# A minibinder against a heavy-metal-associated domain

The starting design is a helical minibinder of 82 residues that rests its first two helices against a heavy-metal-associated domain-containing protein from an unclassified Stenotrophomonas.

Target: MHAKDDAISSKKQVDLATLATRKVVGVPTHQEMTMLQFHIPQMTCGSCAKPVRAALLGADPSAGIQIDMAARTVSVDTVLEPAVFLAALAEAGYPPLSRPAG

Starting design: SNKIEIIVARILSKLLPKILEKKGVKFSDKEEFEIMDKATDKYVPIFRKDLELLEIFKKNPDEFGSEILEKVVEEMLKKKNG

The predicted pose of the binder on its target:
């Protein structure tokens, strides 16, 4: 019966935190932008930068995008999670490098 | 949505190196991006109006429809040479 009691207690605490972050009752509505960086080994020339940029803007039209062709990296200023851009880049044929988790 | 733009940009990014190699010319990465940007702007409206034409282009881009990209390359060469 521990799972039921723990779930009820955790639900109460999560609801308060969710309320603080999702409702505009004393919680900031602004999400901070973060800079994401992706290493894209298939971005070998300037022509490849166009479909990469198009894919990133497709995921977040408001993103700030800087491309470093020498490093084959792209920096994305966004409020969205990295997973959204990983999916968009992979779908466009430009999967970024990622480290294995374990 | 910009799915057609992404598809076109991918095809053109594979075509452009072939065209430049045939012509024996090189551009900086910035110049290549400008060519791609201009060419994409020419292709995308055509294919938004005619998706069957896009499918033909996808299957054989080297032989069908590459002349638009070739013209943009020639315009960039004129601009670069003065």
């Amino acid at each position: 019966m521990h799972a039921k009691d723990d779930a009820i207690s955790s639900k109460k605490q999560v609801d308060l935190a969710t309320l603080a972050t999702r409702k505009v009752v004393g919680v900031p509505t602004h999400q901070e932008m973060t800079m994401l960086q992706f290493h894209i080994p298939q971005m070998t020339c300037g022509s490849c930068a166009k479909p990469v940029r198009a894919a990133l803007l497709g995921a977040d039209p408001s993103a700030g995008i800087q491309i470093d062709m020498a490093a084959r990296t792209v920096s994305v200023d966004t409020v969205l999670e990295p997973a959204v851009f990983l999916a968009a880049l992979a779908e466009a044929g430009y999967p970024p490098l990622s480290r294995p988790a374990g | 949505s910009n799915k057609i733009e992404i598809i076109v940009a991918r095809i053109l990014s594979k075509l452009l190196p072939k065209i430049l190699e045939k012509k024996g010319v090189k551009f900086s990465d910035k110049e290549e991006f400008e060519i791609m940007d201009k060419a994409t702007d020419k292709y995308v409206p055509i294919f938004r109006k005619d998706l069957e034409l896009l499918e033909i282009f996808k299957k054989n881009p080297d032989e069908f429809g590459s002349e638009i990209l070739e013209k943009v390359v020639e315009e960039m060469l004129k601009k670069k040479n003065g």

All structures and binding outcomes here are computational predictions, and none has been measured.

On binder helix 1, N2, E5 and I6 gather around target A54, A9 and S13 lie against target P51, and R10 reaches target A92. On helix 2, D29 and E32 hydrogen-bond to the backbone of target G46 and S47, while F33, M36 and T40 lie against target K50. That lysine forms salt bridges with binder E5 and D37.

Each design is made by mutating the template, the best binder so far.

## The two contact helices

The first design is I6->V/S13->A. I6 rests on target A54, A55 and A92. S13 touches target S47 and P51, and hydrogen-bonds to target Y94 and, through its backbone, to target S47. Predicted affinity increases, and this becomes the template.

V6 keeps target A54 and A92, and A13 keeps target S47 and P51 but loses the hydrogen bonds. Smaller, nonpolar side chains may let helix 1 settle more comfortably, though neither mutation can be credited alone.

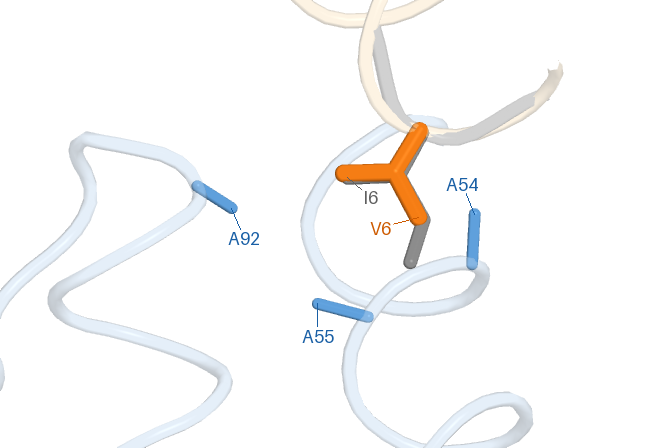
I6->V beside target A54, A55 and A92, with the old binder laid onto the new pose, the old side chain gray, the new one orange and target residues blue. These views use one predicted model apiece and draw its polar contacts as dashes; only those that persist from model to model count as bonds in the text.

On helix 2, M36->L/T40->Q changes two neighbors of target K50, with M36 also touching target S47. The predicted effect is strongly negative, and the template stays. The binder has no reliable placement, so its new contacts are unknown. Branched leucine may fit less well than flexible methionine, or the longer glutamine may crowd the lysine.

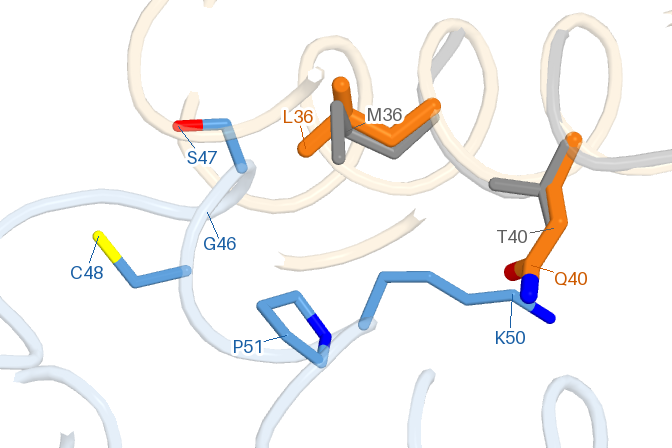
M36->L/T40->Q laid onto the template's pose, near target S47, K50 and P51.

## The scaffold and the polar contacts

E52->K reverses a charge on binder helix 3, where the glutamate makes no lasting contact with the target. This design is expected to be a stronger binder, and the mutation is carried forward. The lysine also stays clear of the target, so contacts do not explain the gain.

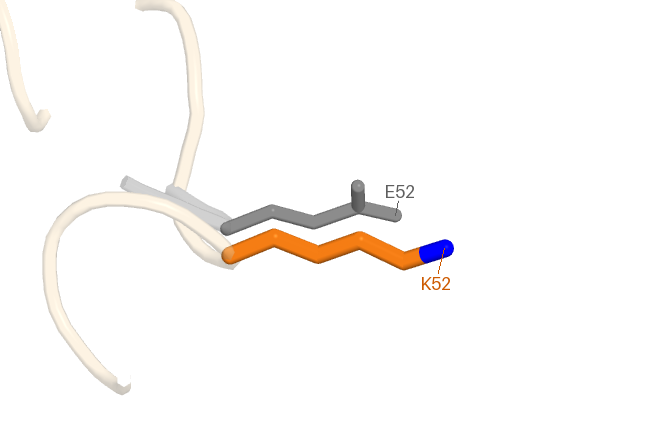
E52->K, with no target residue near enough to draw.

E5->K/R10->T/D29->N alters three charged residues. E5 pairs with target K50, while R10 and D29 hydrogen-bond to the backbone of target A92 and G46, respectively. Predicted affinity decreases sharply, and the design is dropped. Its pose is uncertain. A lysine facing target K50 could turn attraction into repulsion, but the short threonine or the uncharged asparagine could also be responsible.

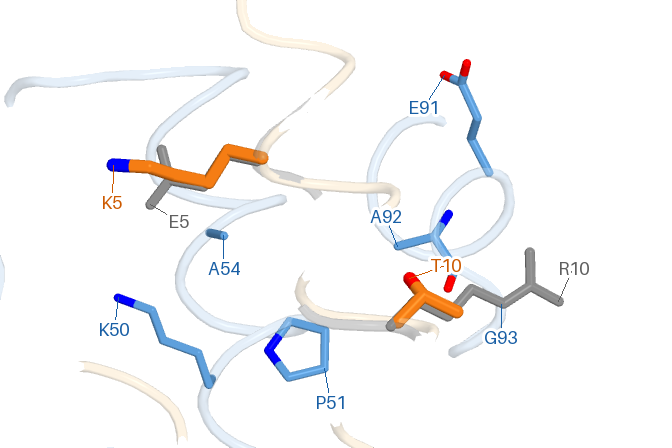
R10->T and E5->K overlaid on the template's pose, with target K50, A54, E91 and A92.

In S1->D/D29->V, the original serine only grazes target G58, whereas D29 lies against target G46 and M69 and bonds to the glycine's backbone. A much weaker binder is expected, so the template is unchanged. No clear binding mode emerges. Valine's side chain cannot accept a hydrogen bond, which is a plausible cause, although the added charge at position 1 may contribute.

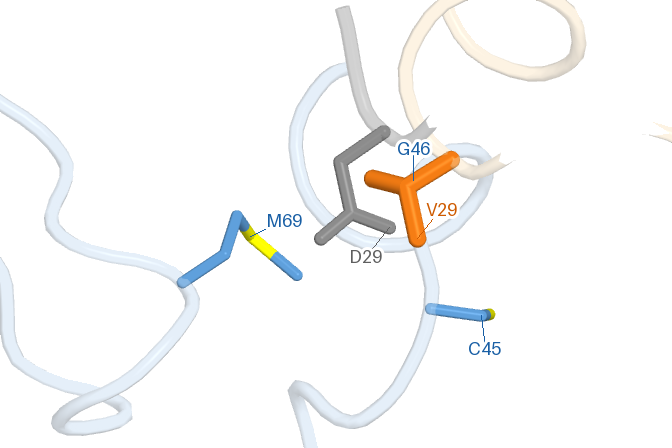
D29->V beside target C45, G46 and M69.

K80->R exchanges one positive residue for another on helix 4, at a position with no steady target partner. Predicted affinity is essentially unchanged, and the template keeps K80. Arginine finds no partner either, as suits a conservative change outside the interface.

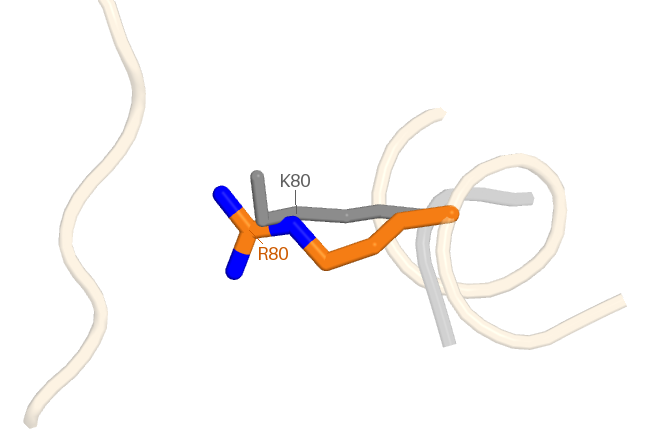
K80->R, with no target residue in drawing range.

S1->D/E32->I combines the mutation near target G58 with one at E32, which lies over target G46 and S47 and hydrogen-bonds to the serine's backbone. The predicted effect is large and negative, and neither mutation is kept.

The binder cannot be placed with confidence. Target G46 and S47 begin a helix, where exposed backbone NH groups generally welcome a carboxylate, and isoleucine could not satisfy them. Still, S1->D appears both here and with D29->V, so it could account for either loss.

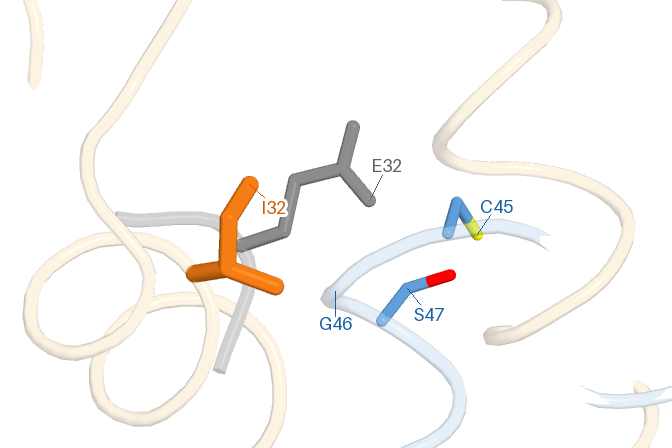
E32->I next to target C45, G46 and S47.

## Helix 1 and the supporting framework

E5->Y/A13->V enlarges two residues on helix 1. E5 bridges to target K50 and touches target A54, and A13 sits on target P51. Predicted affinity decreases steeply, leaving the template in place. The model settles on no dependable pose. Tyrosine cannot replace the salt bridge, and valine may be too bulky against the target proline.

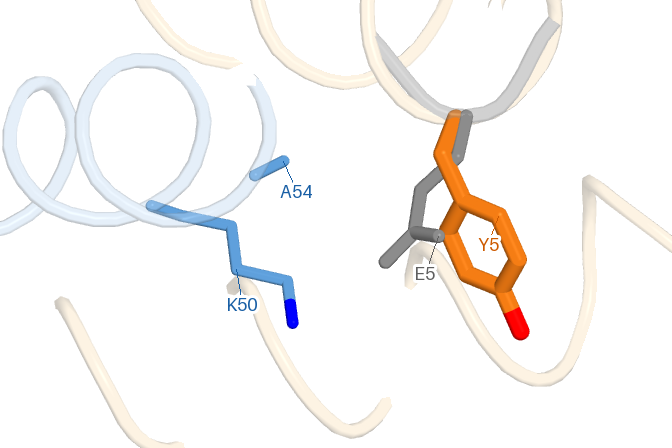
E5->Y superimposed on the template's pose, beside target K50 and A54.

K14->P/V25->I puts a proline in helix 1 and a larger side chain in the following loop. Neither original residue holds a contact with the target. The predicted effect is positive, and both mutations enter the template.

P14 and I25 also lack steady target contacts, but A13 regains its backbone hydrogen bond to target S47. Proline usually disturbs a helix, and here it may adjust the neighboring backbone favorably, though its effect cannot be separated from that of I25.

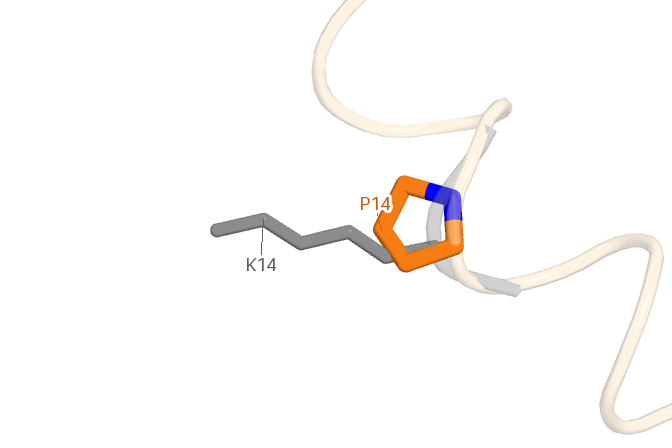
K14->P, with no target residue close enough to show.

F64->Y/G82->Q changes helix 4 and the binder's C-terminus, both outside the contact surface. The predicted effect is neutral, and the pair is not adopted. Neither the added hydroxyl nor the glutamine engages the target, which probably explains the lack of change.

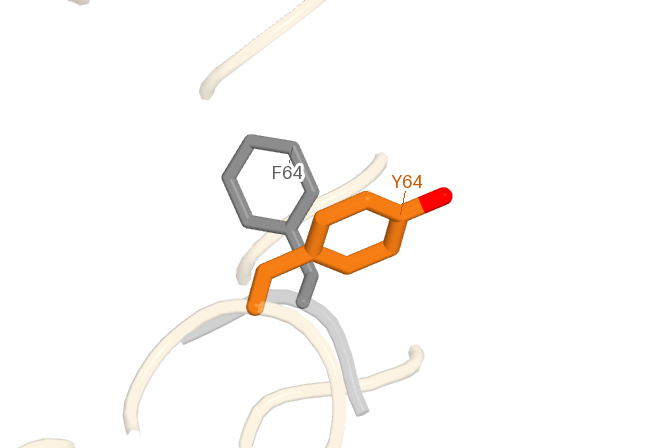
F64->Y, with the target too distant to draw.

E63->K/K71->I/G82->Q joins the same terminal mutation to two others on helix 4, again at residues without steady target contacts. Predicted affinity increases, and all three are carried forward.

The new side chains remain off the interface, yet binder A13 and E32 gain packing against target S47. A subtle shift in the helical bundle could be the cause. The contacts do not reveal which mutation matters.

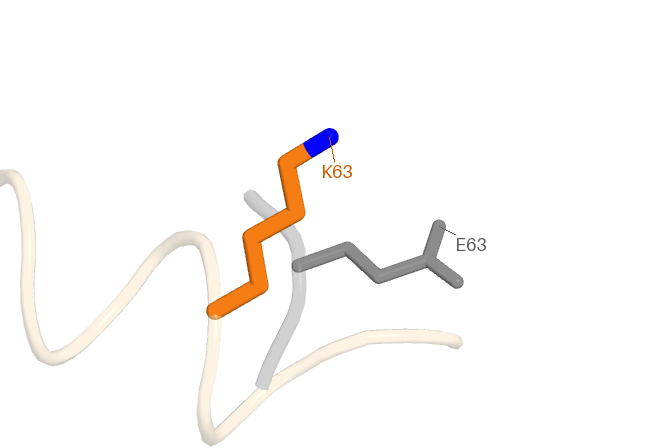
E63->K, with no target residue nearby to display.

## Around target S47, K50 and A54

A13->H/P17->V returns to helix 1. A13 now nestles against target S47, C48 and P51, with its backbone bond to the serine, while P17 only brushes target C45 and S47. This design is expected to be a far weaker binder and is set aside. Its bound arrangement is unresolved. Histidine may overfill the space at position 13, as valine may have, but each comes with a second mutation.

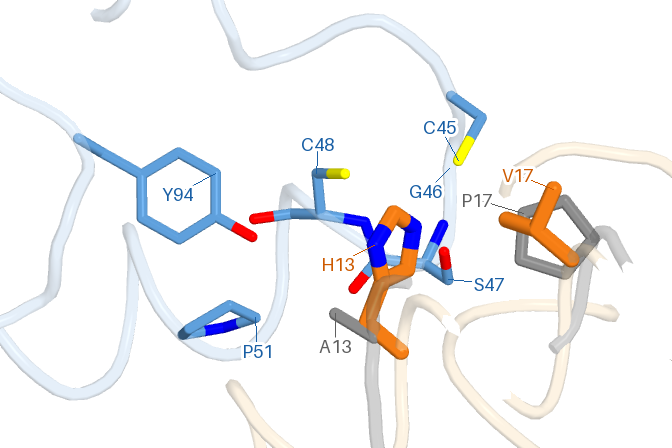
A13->H/P17->V laid onto the template's pose, near target C45, S47, C48, P51 and Y94.

A9->V/P17->G/E32->D spans both contact helices. A9 lies against target K50 and P51, P17 skims target C45 and S47, and E32 bonds to the backbone of target G46 and S47. A large decrease in predicted affinity follows, and the template stands.

With no trustworthy pose, several explanations remain open. Valine may crowd the target helix, glycine may loosen binder helix 1, and aspartate, despite keeping the charge, may be too short to reach the target backbone.

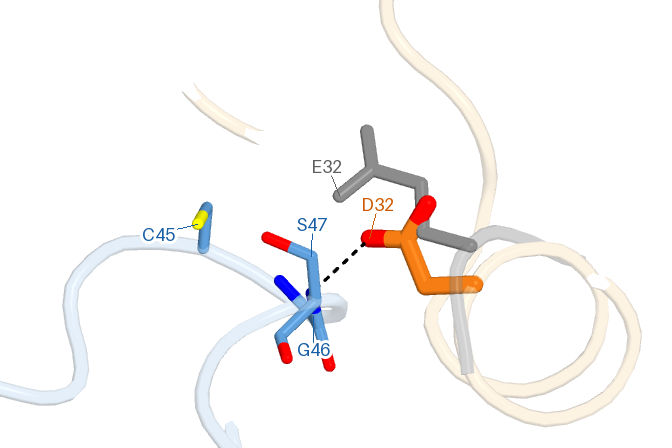
E32->D alongside target C45, G46 and S47.

D37->E lengthens an acid that forms a salt bridge with target K50. Predicted affinity stays about level, so D37 remains. Glutamate preserves the bridge and adds packing against the lysine, suggesting that this flexible partner can accommodate either length.

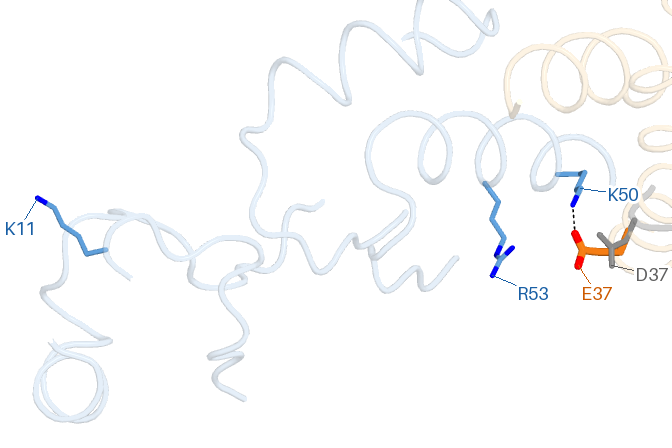
D37->E with target K11, K50 and R53.

In L16->N/D29->Y, the leucine being replaced rests on target S47, and the aspartate bonds to the backbone of target G46 while also touching target M69. The predicted effect is strongly negative, and the design is discarded.

N16 forms a hydrogen bond to target S47, and Y29 still lies against target G46 and M69 but without the backbone bond. Binder A13 and E32 also lose their hydrogen bonds to target S47, and E32 loses its packing there. The new bond apparently cannot make up for the disrupted network.

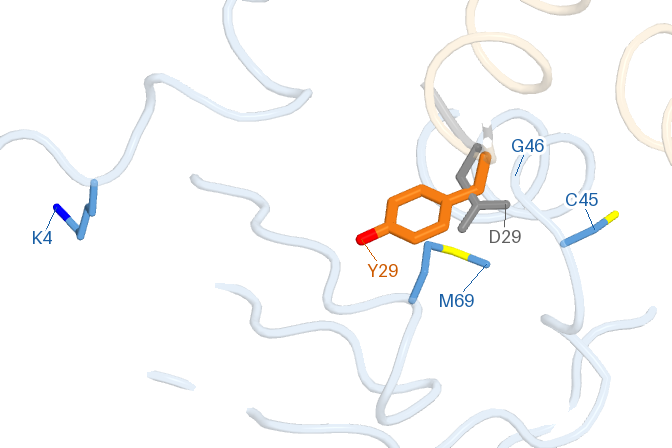
D29->Y among target K4, C45, G46 and M69.

E5->A/V6->E/A9->E redistributes charge along helix 1. E5 pairs with target K50, V6 covers target A54, A55 and A92, and A9 meets target K50 and P51. A much weaker binder is expected, and the template is retained. No convincing pose is found. The mutations remove a salt-bridging side chain and probably push carboxylates against a largely nonpolar surface, where shedding water is costly.

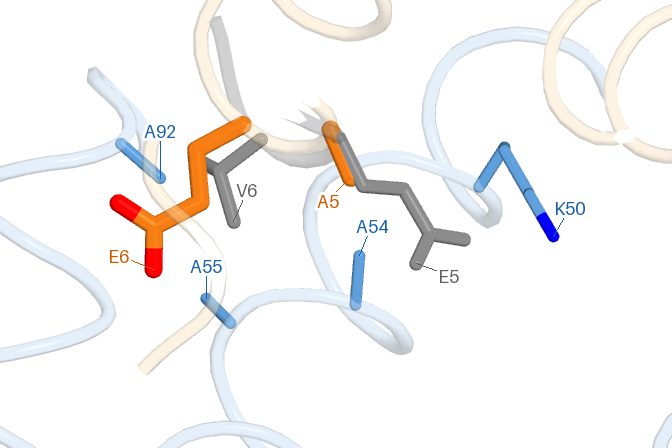
V6->E and E5->A overlaid on the template's pose, with target K50, A54, A55 and A92.

## The whole interface

The best design carries I6->V/S13->A/K14->P/V25->I/E52->K/E63->K/K71->I/G82->Q. It is expected to be a much stronger binder than the starting design, and its interface is confidently predicted. Of the mutated residues, only V6 and A13 make steady contact with the target.

Final design: SNKIEVIVARILAPLLPKILEKKGIKFSDKEEFEIMDKATDKYVPIFRKDLKLLEIFKKNPDKFGSEILEIVVEEMLKKKNQ

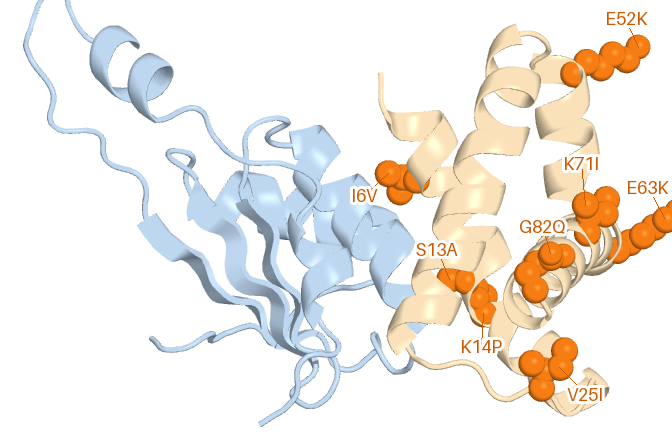
The final complex, with the target pale blue, the binder pale orange and side chains that differ from the start as orange spheres.

On helix 1, the predictions favor small, nonpolar residues facing the target: valine at position 6 against the target's alanines, and alanines at 9 and 13 against target P51. Around them, N2 hydrogen-bonds to the backbone of target A54, R10 to that of target E91 and A92, and L16 covers target S47.

They also favor acids at two sites. D29 and E32 meet the backbone at the start of the target helix, while E5 and either aspartate or glutamate at position 37 pair with target K50. Binder F33, M36 and T40 complete the packing around that lysine. Mutations away from the interface can raise predicted affinity as well.

The changes to avoid are bulk at positions 9 and 13, charge at 6 and 9, loss of the acids at 5, 29 and 32, a shorter acid at 32, and the M36->L/T40->Q pair. Each warning comes from designs with several mutations, so the overall pattern is better supported than any single substitution.